Editing a nanobody against a bacterial CoA-binding domain protein

The target is a CoA-binding domain-containing protein from Pseudomonadota, or possibly one domain of it. The site combines a helix face, neighbouring strands and their loops.

Target sequence: MGKGNAEMVIGLRRDPGFGPVVMVGMGGILIEVQKDVVFHRAPVSESEAARMLDQLKSKQILNGVRGAPPVDRAALCRMIAAVSRFGAASGDWLQELDLNPVLAGPDGAIAVDCLLISDS

Starting nanobody: QVQLVESGGGLVQAGGSLRLSCVVSGSISKIIAMGWYRQAPGKQRELVAAIYGDDAPFYVDSVKGRFTISKDNAKKTVYLQMNSLKPEDTADYFCNLGRRRNGGPDVWGQGTQVTVSS

The two are predicted to dock like this:
Amino acid sequence: MGKGNAEMVIGLRRDPGFGPVVMVGMGGILIEVQKDVVFHRAPVSESEAARMLDQLKSKQILNGVRGAPPVDRAALCRMIAAVSRFGAASGDWLQELDLNPVLAGPDGAIAVDCLLISDS
Amino acid sequence: QVQLVESGGGLVQAGGSLRLSCVVSGSISKIIAMGWYRQAPGKQRELVAAIYGDDAPFYVDSVKGRFTISKDNAKKTVYLQMNSLKPEDTADYFCNLGRRRNGGPDVWGQGTQVTVSS
């Protein structure tokens, strides 16, 4: 009975050497225990975001399991790309951003919560 | 201590416009980061837009091109201009401040109701 949505995390980090970096991962225990996360220098295009999704260990969840319909990958990739552009345009004040959870389903993707950490 | 007060909601016909305000008071010198969220009855809260420093804002896909977030640090106020409103925009709208790494508790206002009728 699970639900039509895959729980994910989309984040931004600032790397001293590479500058802004976008991250996408499967949510909950998968990101913490299994390190099911992919990073890329920001910004990314939608096609680059798609390749990031293809690198996730649990990527098959996005295709729908147990009869659930697939997630809207295009919407998810647009969100990843938009977050990455936000990170690339930010100054040094942005230290960390996490959209967590992101609920990705057949009708699109929504960010339920956003933790914003800025430099003082 | 910081407090947030949202205002500007109301009843509007589809296609109409509203401007929401979020006034920040208390021990804060300027607004660096702020997000607008919405929650319809029985639905999950969702991020709508965010602004950091003086850089370009972030918008979710469903509102991009229709909503504009801005801030006025002199008034310690963040705005959400909502144009071309649709019935699916009906929700309680909330603002929330960005936090420093060791920030205090998560602070939300009471929200302001937006109802878009067809």

All structures and binding effects here are computed, not measured in a lab. Numbering is sequential along each chain, not by an antibody scheme.

At the start, the binder's CDR2 lies against target Phe86 and Trp93, while its framework and CDR3 follow the target from Ile110 to Ser120. Each trial edits the best design so far, called the parent.

Trial 1 is p.Ala56Tyr/p.Arg100Ile. Binder Ala56 in CDR2 grazes target Phe86, and Arg100 in CDR3 rests on target Ser120. Compared with the parent, the pair is predicted to reduce affinity sharply. No reliable complex emerges. Tyrosine may be too bulky beside the helix, but the edits cannot be separated.

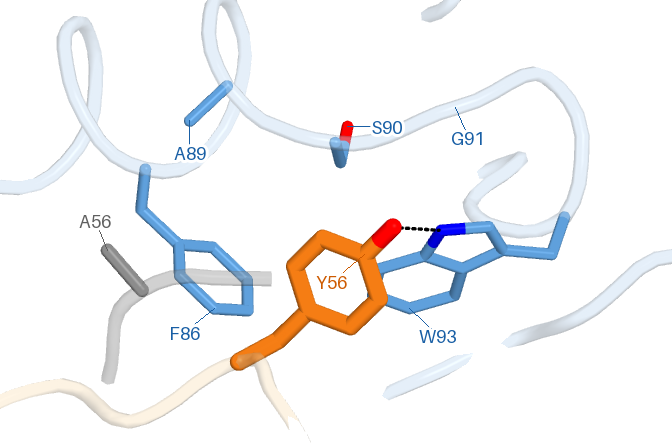
Binder edit p.Ala56Tyr, old side chain gray and new orange, with target Phe86, Ala89, Ser90 and Trp93 in blue. In every panel, a dashed line is a polar contact in that particular model; the text follows the consensus of the predictions, so the two can differ.

Trial 2, p.Arg101Asn, replaces a CDR3 arginine lying against target Ile117. It is likely a large setback, and the binder cannot be placed with confidence. Asparagine lacks arginine's reach and charge, and either could matter.

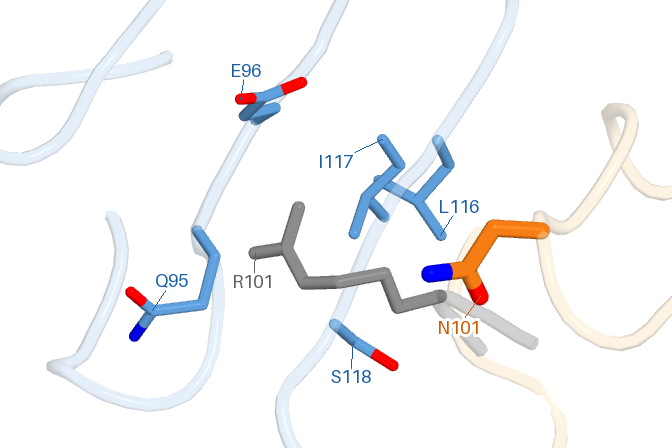
Binder edit p.Arg101Asn near target Glu96, Leu116 and Ile117.

Trial 3 is p.Lys30Arg/p.Tyr52Ser. Lys30 in CDR1 has no steady contact, while Tyr52 in CDR2 touches target Trp93, Leu94 and Leu116. Predicted affinity improves greatly, and this becomes the parent. Binder Arg30 only brushes target Ser120, and Ser52 sits against target Phe86 and Trp93. Binder Asp54 gains a hydrogen bond to that tryptophan and the framework adds packing, though binder Asp55 and Arg101 lose contacts. The smaller serine may let CDR2 settle differently, but neither edit is tested alone.

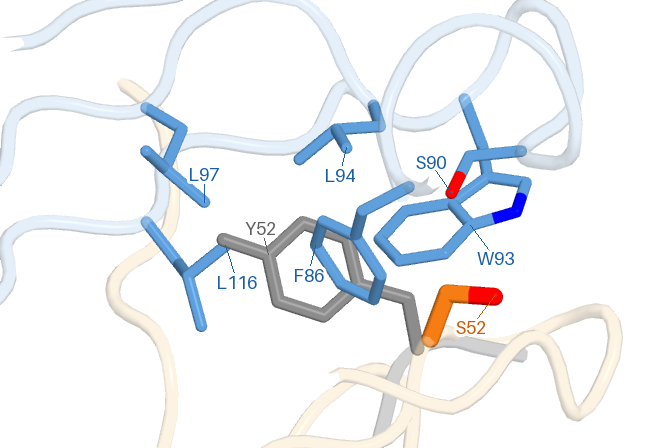
Binder edit p.Tyr52Ser among target Phe86, Trp93, Leu94 and Leu116.

Trial 4, p.Ile32Pro, changes a CDR1 residue that skims target Trp93, Ser118 and Ser120. Modelled binding is about flat, so the parent stays. Proline still skims the first two, and binder Ala56 picks up target Ser90. Such light contacts probably ask little of the side chain.

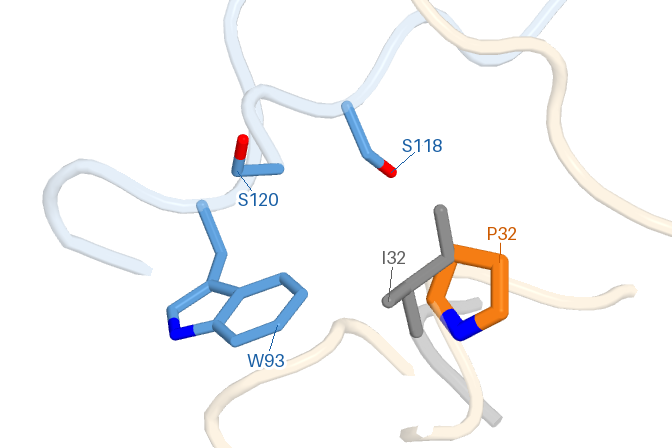
Binder edit p.Ile32Pro with target Trp93, Ser118 and Ser120.

Trial 5 is p.Ala56Gly/p.Gly98Val. Binder Ala56 now nestles against target Phe86 and Ala89, and Gly98 in CDR3 grazes target Leu116. The pair likely makes a much looser binder, with no dependable binding geometry. Losing the alanine methyl or crowding the glycine's position could each contribute.

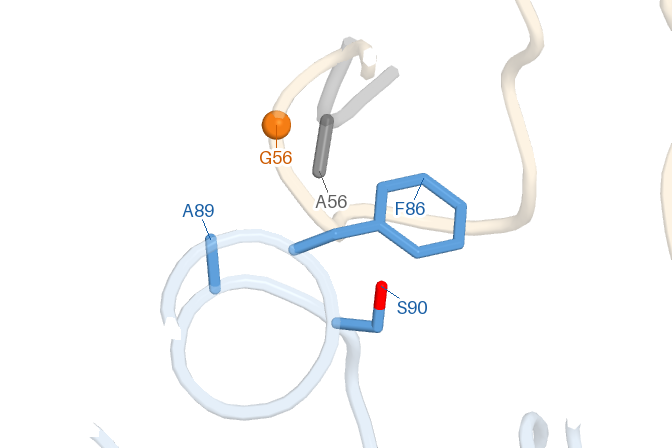
Binder edit p.Ala56Gly, laid onto the parent's pose, with target Phe86, Ala89 and Ser90.

Trial 6 is p.Asp54Trp/p.Arg99Val. Asp54 in CDR2 hydrogen-bonds to target Trp93 and the Gly91 backbone. Arg99 in CDR3 touches target Leu115 and pairs backbones with target Leu116 and Ser118. The edits are predicted to reduce affinity heavily. Binder Trp54 covers target Ser90 through Trp93, and Val99 meets target Trp93. Both positions lose their hydrogen bonds, while binder Gly98 takes over the one to target Leu116, suggesting an unfavorable slip of CDR3.

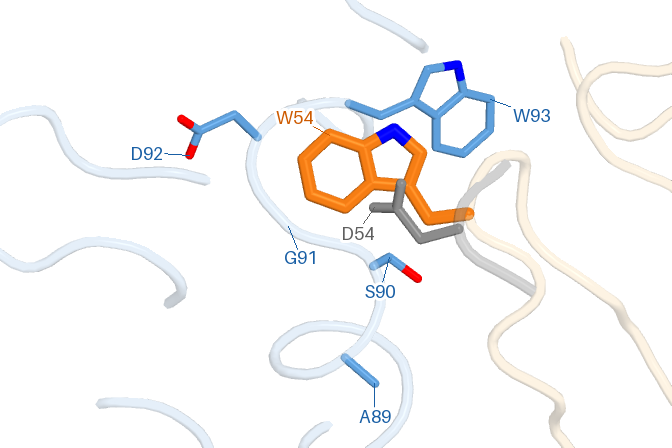
Binder edit p.Asp54Trp beside target Ser90, Gly91, Asp92 and Trp93.

Trial 7, p.Gly53Trp, replaces a CDR2 glycine in faint contact with target Trp93. It is likely an improvement and is carried forward. The new ring lies against that tryptophan, plausibly burying more nonpolar surface. Binder Ile32 also reaches target Leu116, and binder Arg99 gains a salt bridge to target Asp113 and a backbone hydrogen bond to target Cys114.

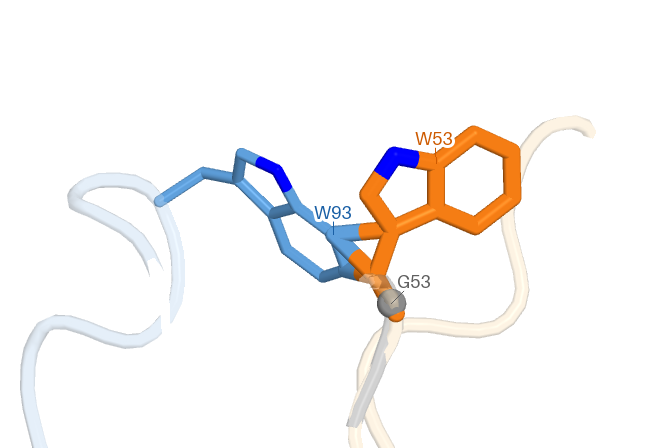
Binder edit p.Gly53Trp beside target Trp93.

Trial 8 is p.Phe58Pro/p.Arg101Lys. Phe58 in CDR2 covers Ala82, Val83 and Phe86 on the target helix. Binder Arg101 touches target Ile117 and pairs backbones with target Leu116. Computed affinity weakens severely, with no credible placement. Proline removes both an aromatic ring and a backbone NH, making it the likelier culprit, though this trial cannot show that.

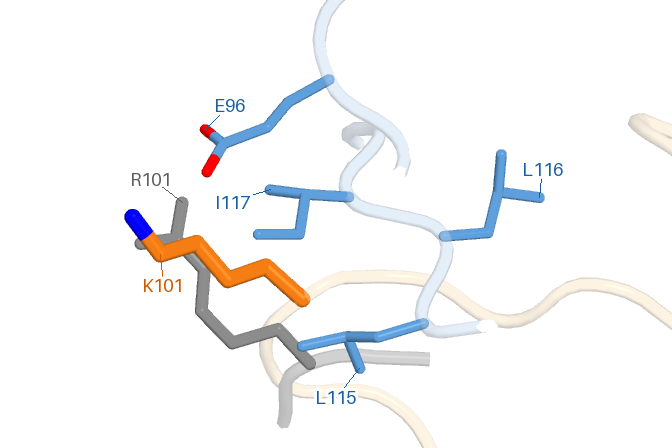
Binder edit p.Arg101Lys, laid onto the parent's pose, with target Glu96, Leu116 and Ile117.

Trial 9 is p.Ala33Ile/p.Asp54Asn. Ala33 in CDR1 makes no lasting contact, and binder Asp54 hydrogen-bonds to the target Gly91 backbone. Predicted binding goes up, and both edits join the parent. Binder Ile33 reaches target Phe86 and Leu97, while Asn54 bonds to the target Ala89 backbone and touches target Ser90 and Trp93. Filling a hydrophobic gap and offering an amide donor could both help.

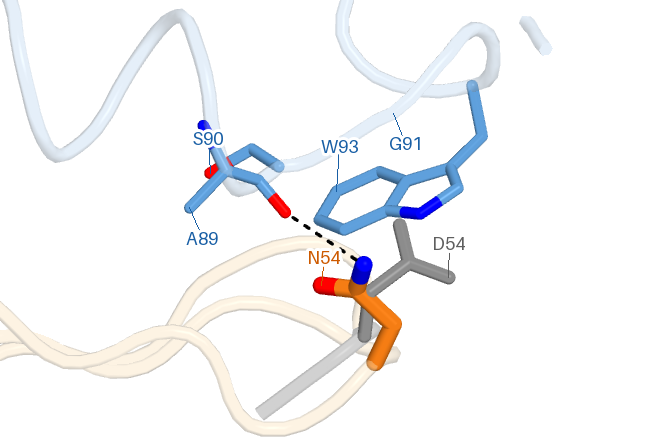
Binder edit p.Asp54Asn with target Ala89, Ser90, Gly91 and Trp93.

Trial 10, p.Tyr59Pro, alters a CDR2 residue that just reaches target Ala82. It likely leaves the binder far looser than the parent. Proline keeps that marginal contact, but binder Ile32 loses target Trp93 and Leu116, and binder Ile33 loses target Leu97. A backbone distortion may be shifting how CDR1 sits.

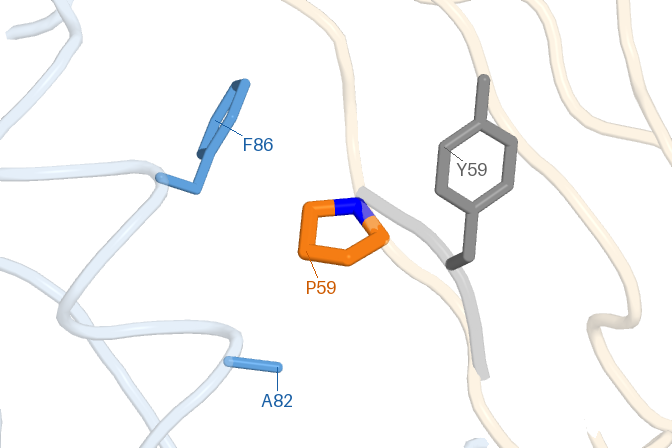
Binder edit p.Tyr59Pro near target Ala82 and Phe86.

Trial 11 is p.Gly98Val alone, at a glycine now grazing target Cys114. It is predicted to reduce affinity. Valine adds packing with target Cys114 and Leu115, but binder Ile33 loses target Leu97, binder Leu47 loses target Leu99, and binder Arg101 loses a salt bridge to target Glu96. The added bulk may wedge the surfaces apart.

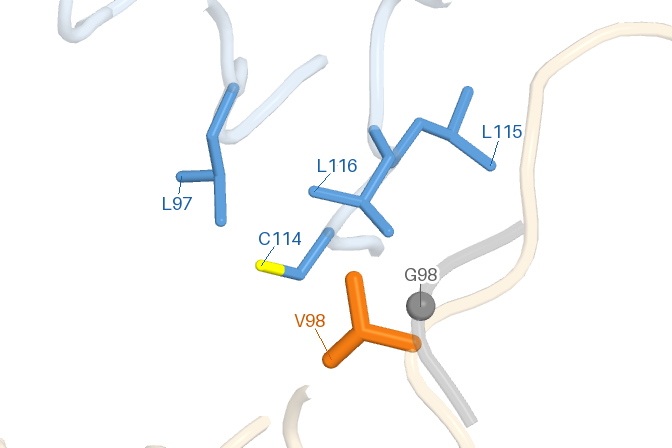
Binder edit p.Gly98Val among target Leu97, Cys114, Leu115 and Leu116.

Trial 12, p.Phe58Val, changes only the ring covering target Ala82, Val83 and Phe86. This is likely a major setback, and no trustworthy complex results. Valine is hydrophobic too, but probably too short to span the patch.

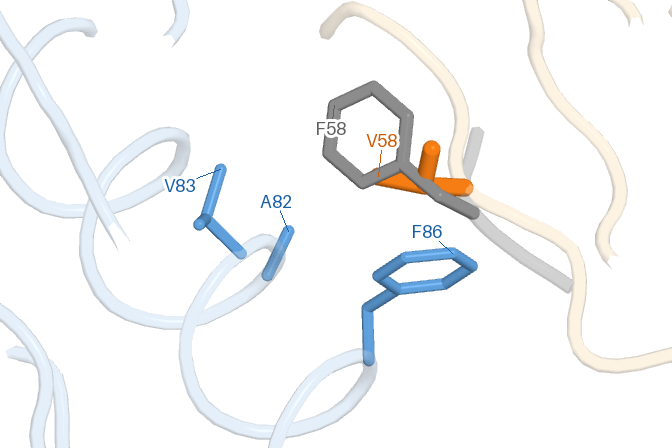
Binder edit p.Phe58Val facing target Ala82, Val83 and Phe86.

Trial 13 is p.Ile51Trp/p.Phe58Leu. Ile51 in CDR2 brushes target Phe86, and binder Phe58 covers the same helix patch. Expected affinity weakens greatly. Binder Trp51 still only brushes target Phe86, Leu58 misses target Val83, and CDR1 loses target Leu97 and Leu116, despite gains elsewhere. Poorer helix coverage could be responsible, as could the tryptophan's bulk.

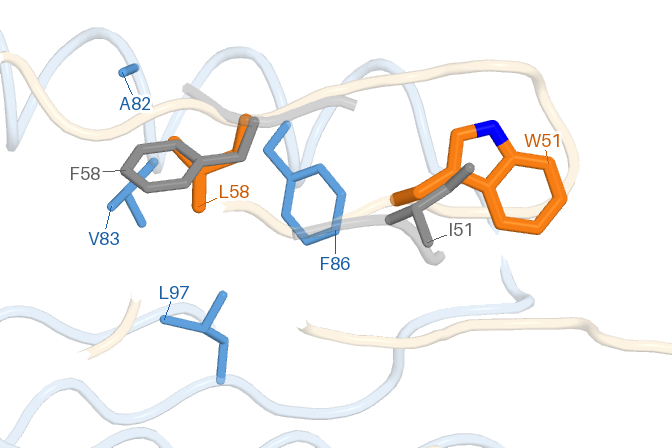
Binder edits p.Ile51Trp/p.Phe58Leu with target Ala82, Val83, Phe86 and Leu97.

Trial 14 is p.Gly98Pro/p.Arg99His. Binder Gly98 skims target Cys114, while Arg99 salt-bridges target Asp113 and pairs backbones with target Leu116. Modelled binding goes far down. Binder Pro98 presses on target Cys114, and His99 touches target Leu115 and keeps the backbone bond. The salt bridges to target Asp113 and Glu96 disappear along with some CDR1 packing, which may together explain the drop.

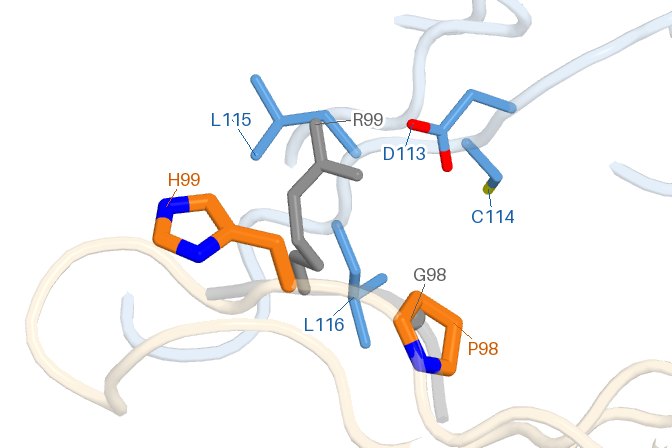
Binder edits p.Gly98Pro/p.Arg99His along target Asp113 through Leu116.

Trial 15 is p.Ile32Asp/p.Arg101Lys. Binder Ile32 rests on target Trp93 and Leu116, while Arg101 salt-bridges target Glu96 and touches target Ile117. The binder is likely neither tighter nor looser, so the parent stays. Aspartate keeps only target Trp93. Lysine keeps target Ile117 and trades the salt bridge for a backbone hydrogen bond to target Leu116. A long cationic side chain may suffice here, though the edits could offset each other.

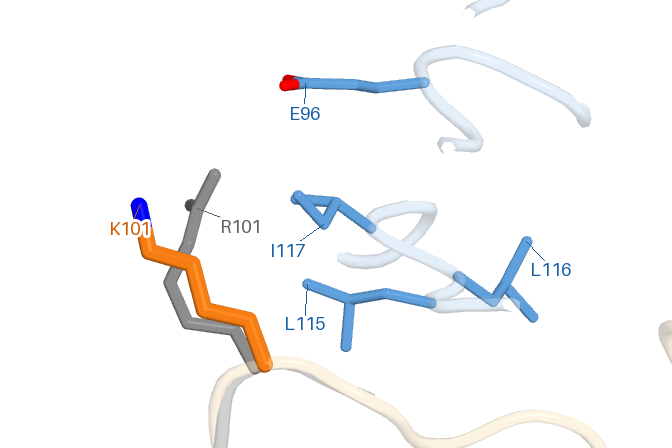
Binder edit p.Arg101Lys near target Glu96, Leu116 and Ile117.

Trial 16 is p.Ala56His/p.Phe58Glu. Binder Ala56 contacts target Phe86 and Ala89, and Phe58 covers target Ala82, Val83 and Phe86. The pair is predicted to reduce affinity steeply, leaving no convincing binding mode. A carboxylate on a nonpolar patch is probably costly, and histidine may add crowding.

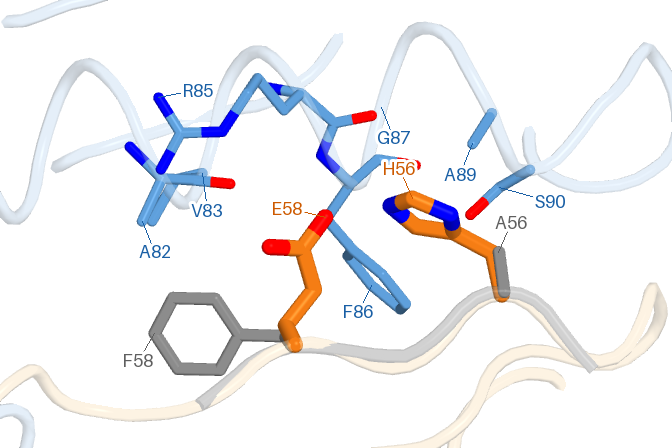
Binder edits p.Ala56His/p.Phe58Glu, laid onto the parent's pose, with target Ala82, Val83, Phe86 and Ala89.

The best design overall comes from trial 9 and carries p.Lys30Arg/p.Ala33Ile/p.Tyr52Ser/p.Gly53Trp/p.Asp54Asn. It is predicted to bind far better than the start, with a confidently modelled interface.

Final nanobody: QVQLVESGGGLVQAGGSLRLSCVVSGSISRIIIMGWYRQAPGKQRELVAAISWNDAPFYVDSVKGRFTISKDNAKKTVYLQMNSLKPEDTADYFCNLGRRRNGGPDVWGQGTQVTVSS

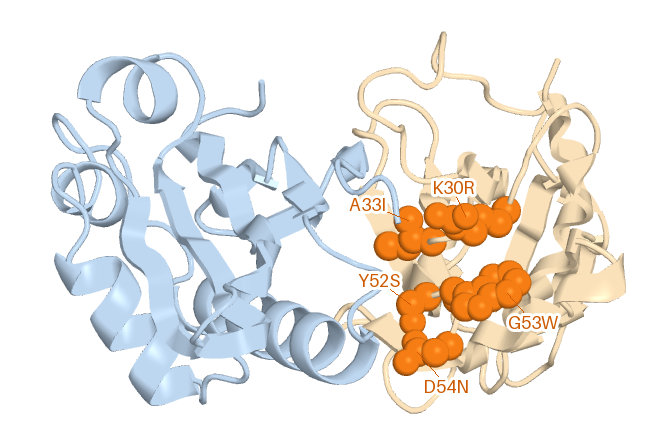
The final complex, target pale blue and binder pale orange, with side chains that differ from the start as orange spheres.

The predictions favor a binder that covers the target's nonpolar helix face and surrounds its Trp93. On the helix, that means binder Phe58, a small Ala56 and a hydrophobic Ile33. Around the tryptophan, it means a small binder Ser52, an aromatic Trp53 and a hydrogen-bonding Asn54. Of these positions, only 53 and 58 are tested alone, so the other preferences are less certain.

Along the target strands, the predictions favor backbone hydrogen bonding from binder Leu47 and Arg99, glycine at 98, and long cationic side chains at 99 and 101, near target Asp113 and Glu96. Binder position 32 looks tolerant. They argue against a smaller or charged residue at 58, proline at 59, asparagine at 101 and added bulk at 98, where new local packing comes with lost contacts elsewhere.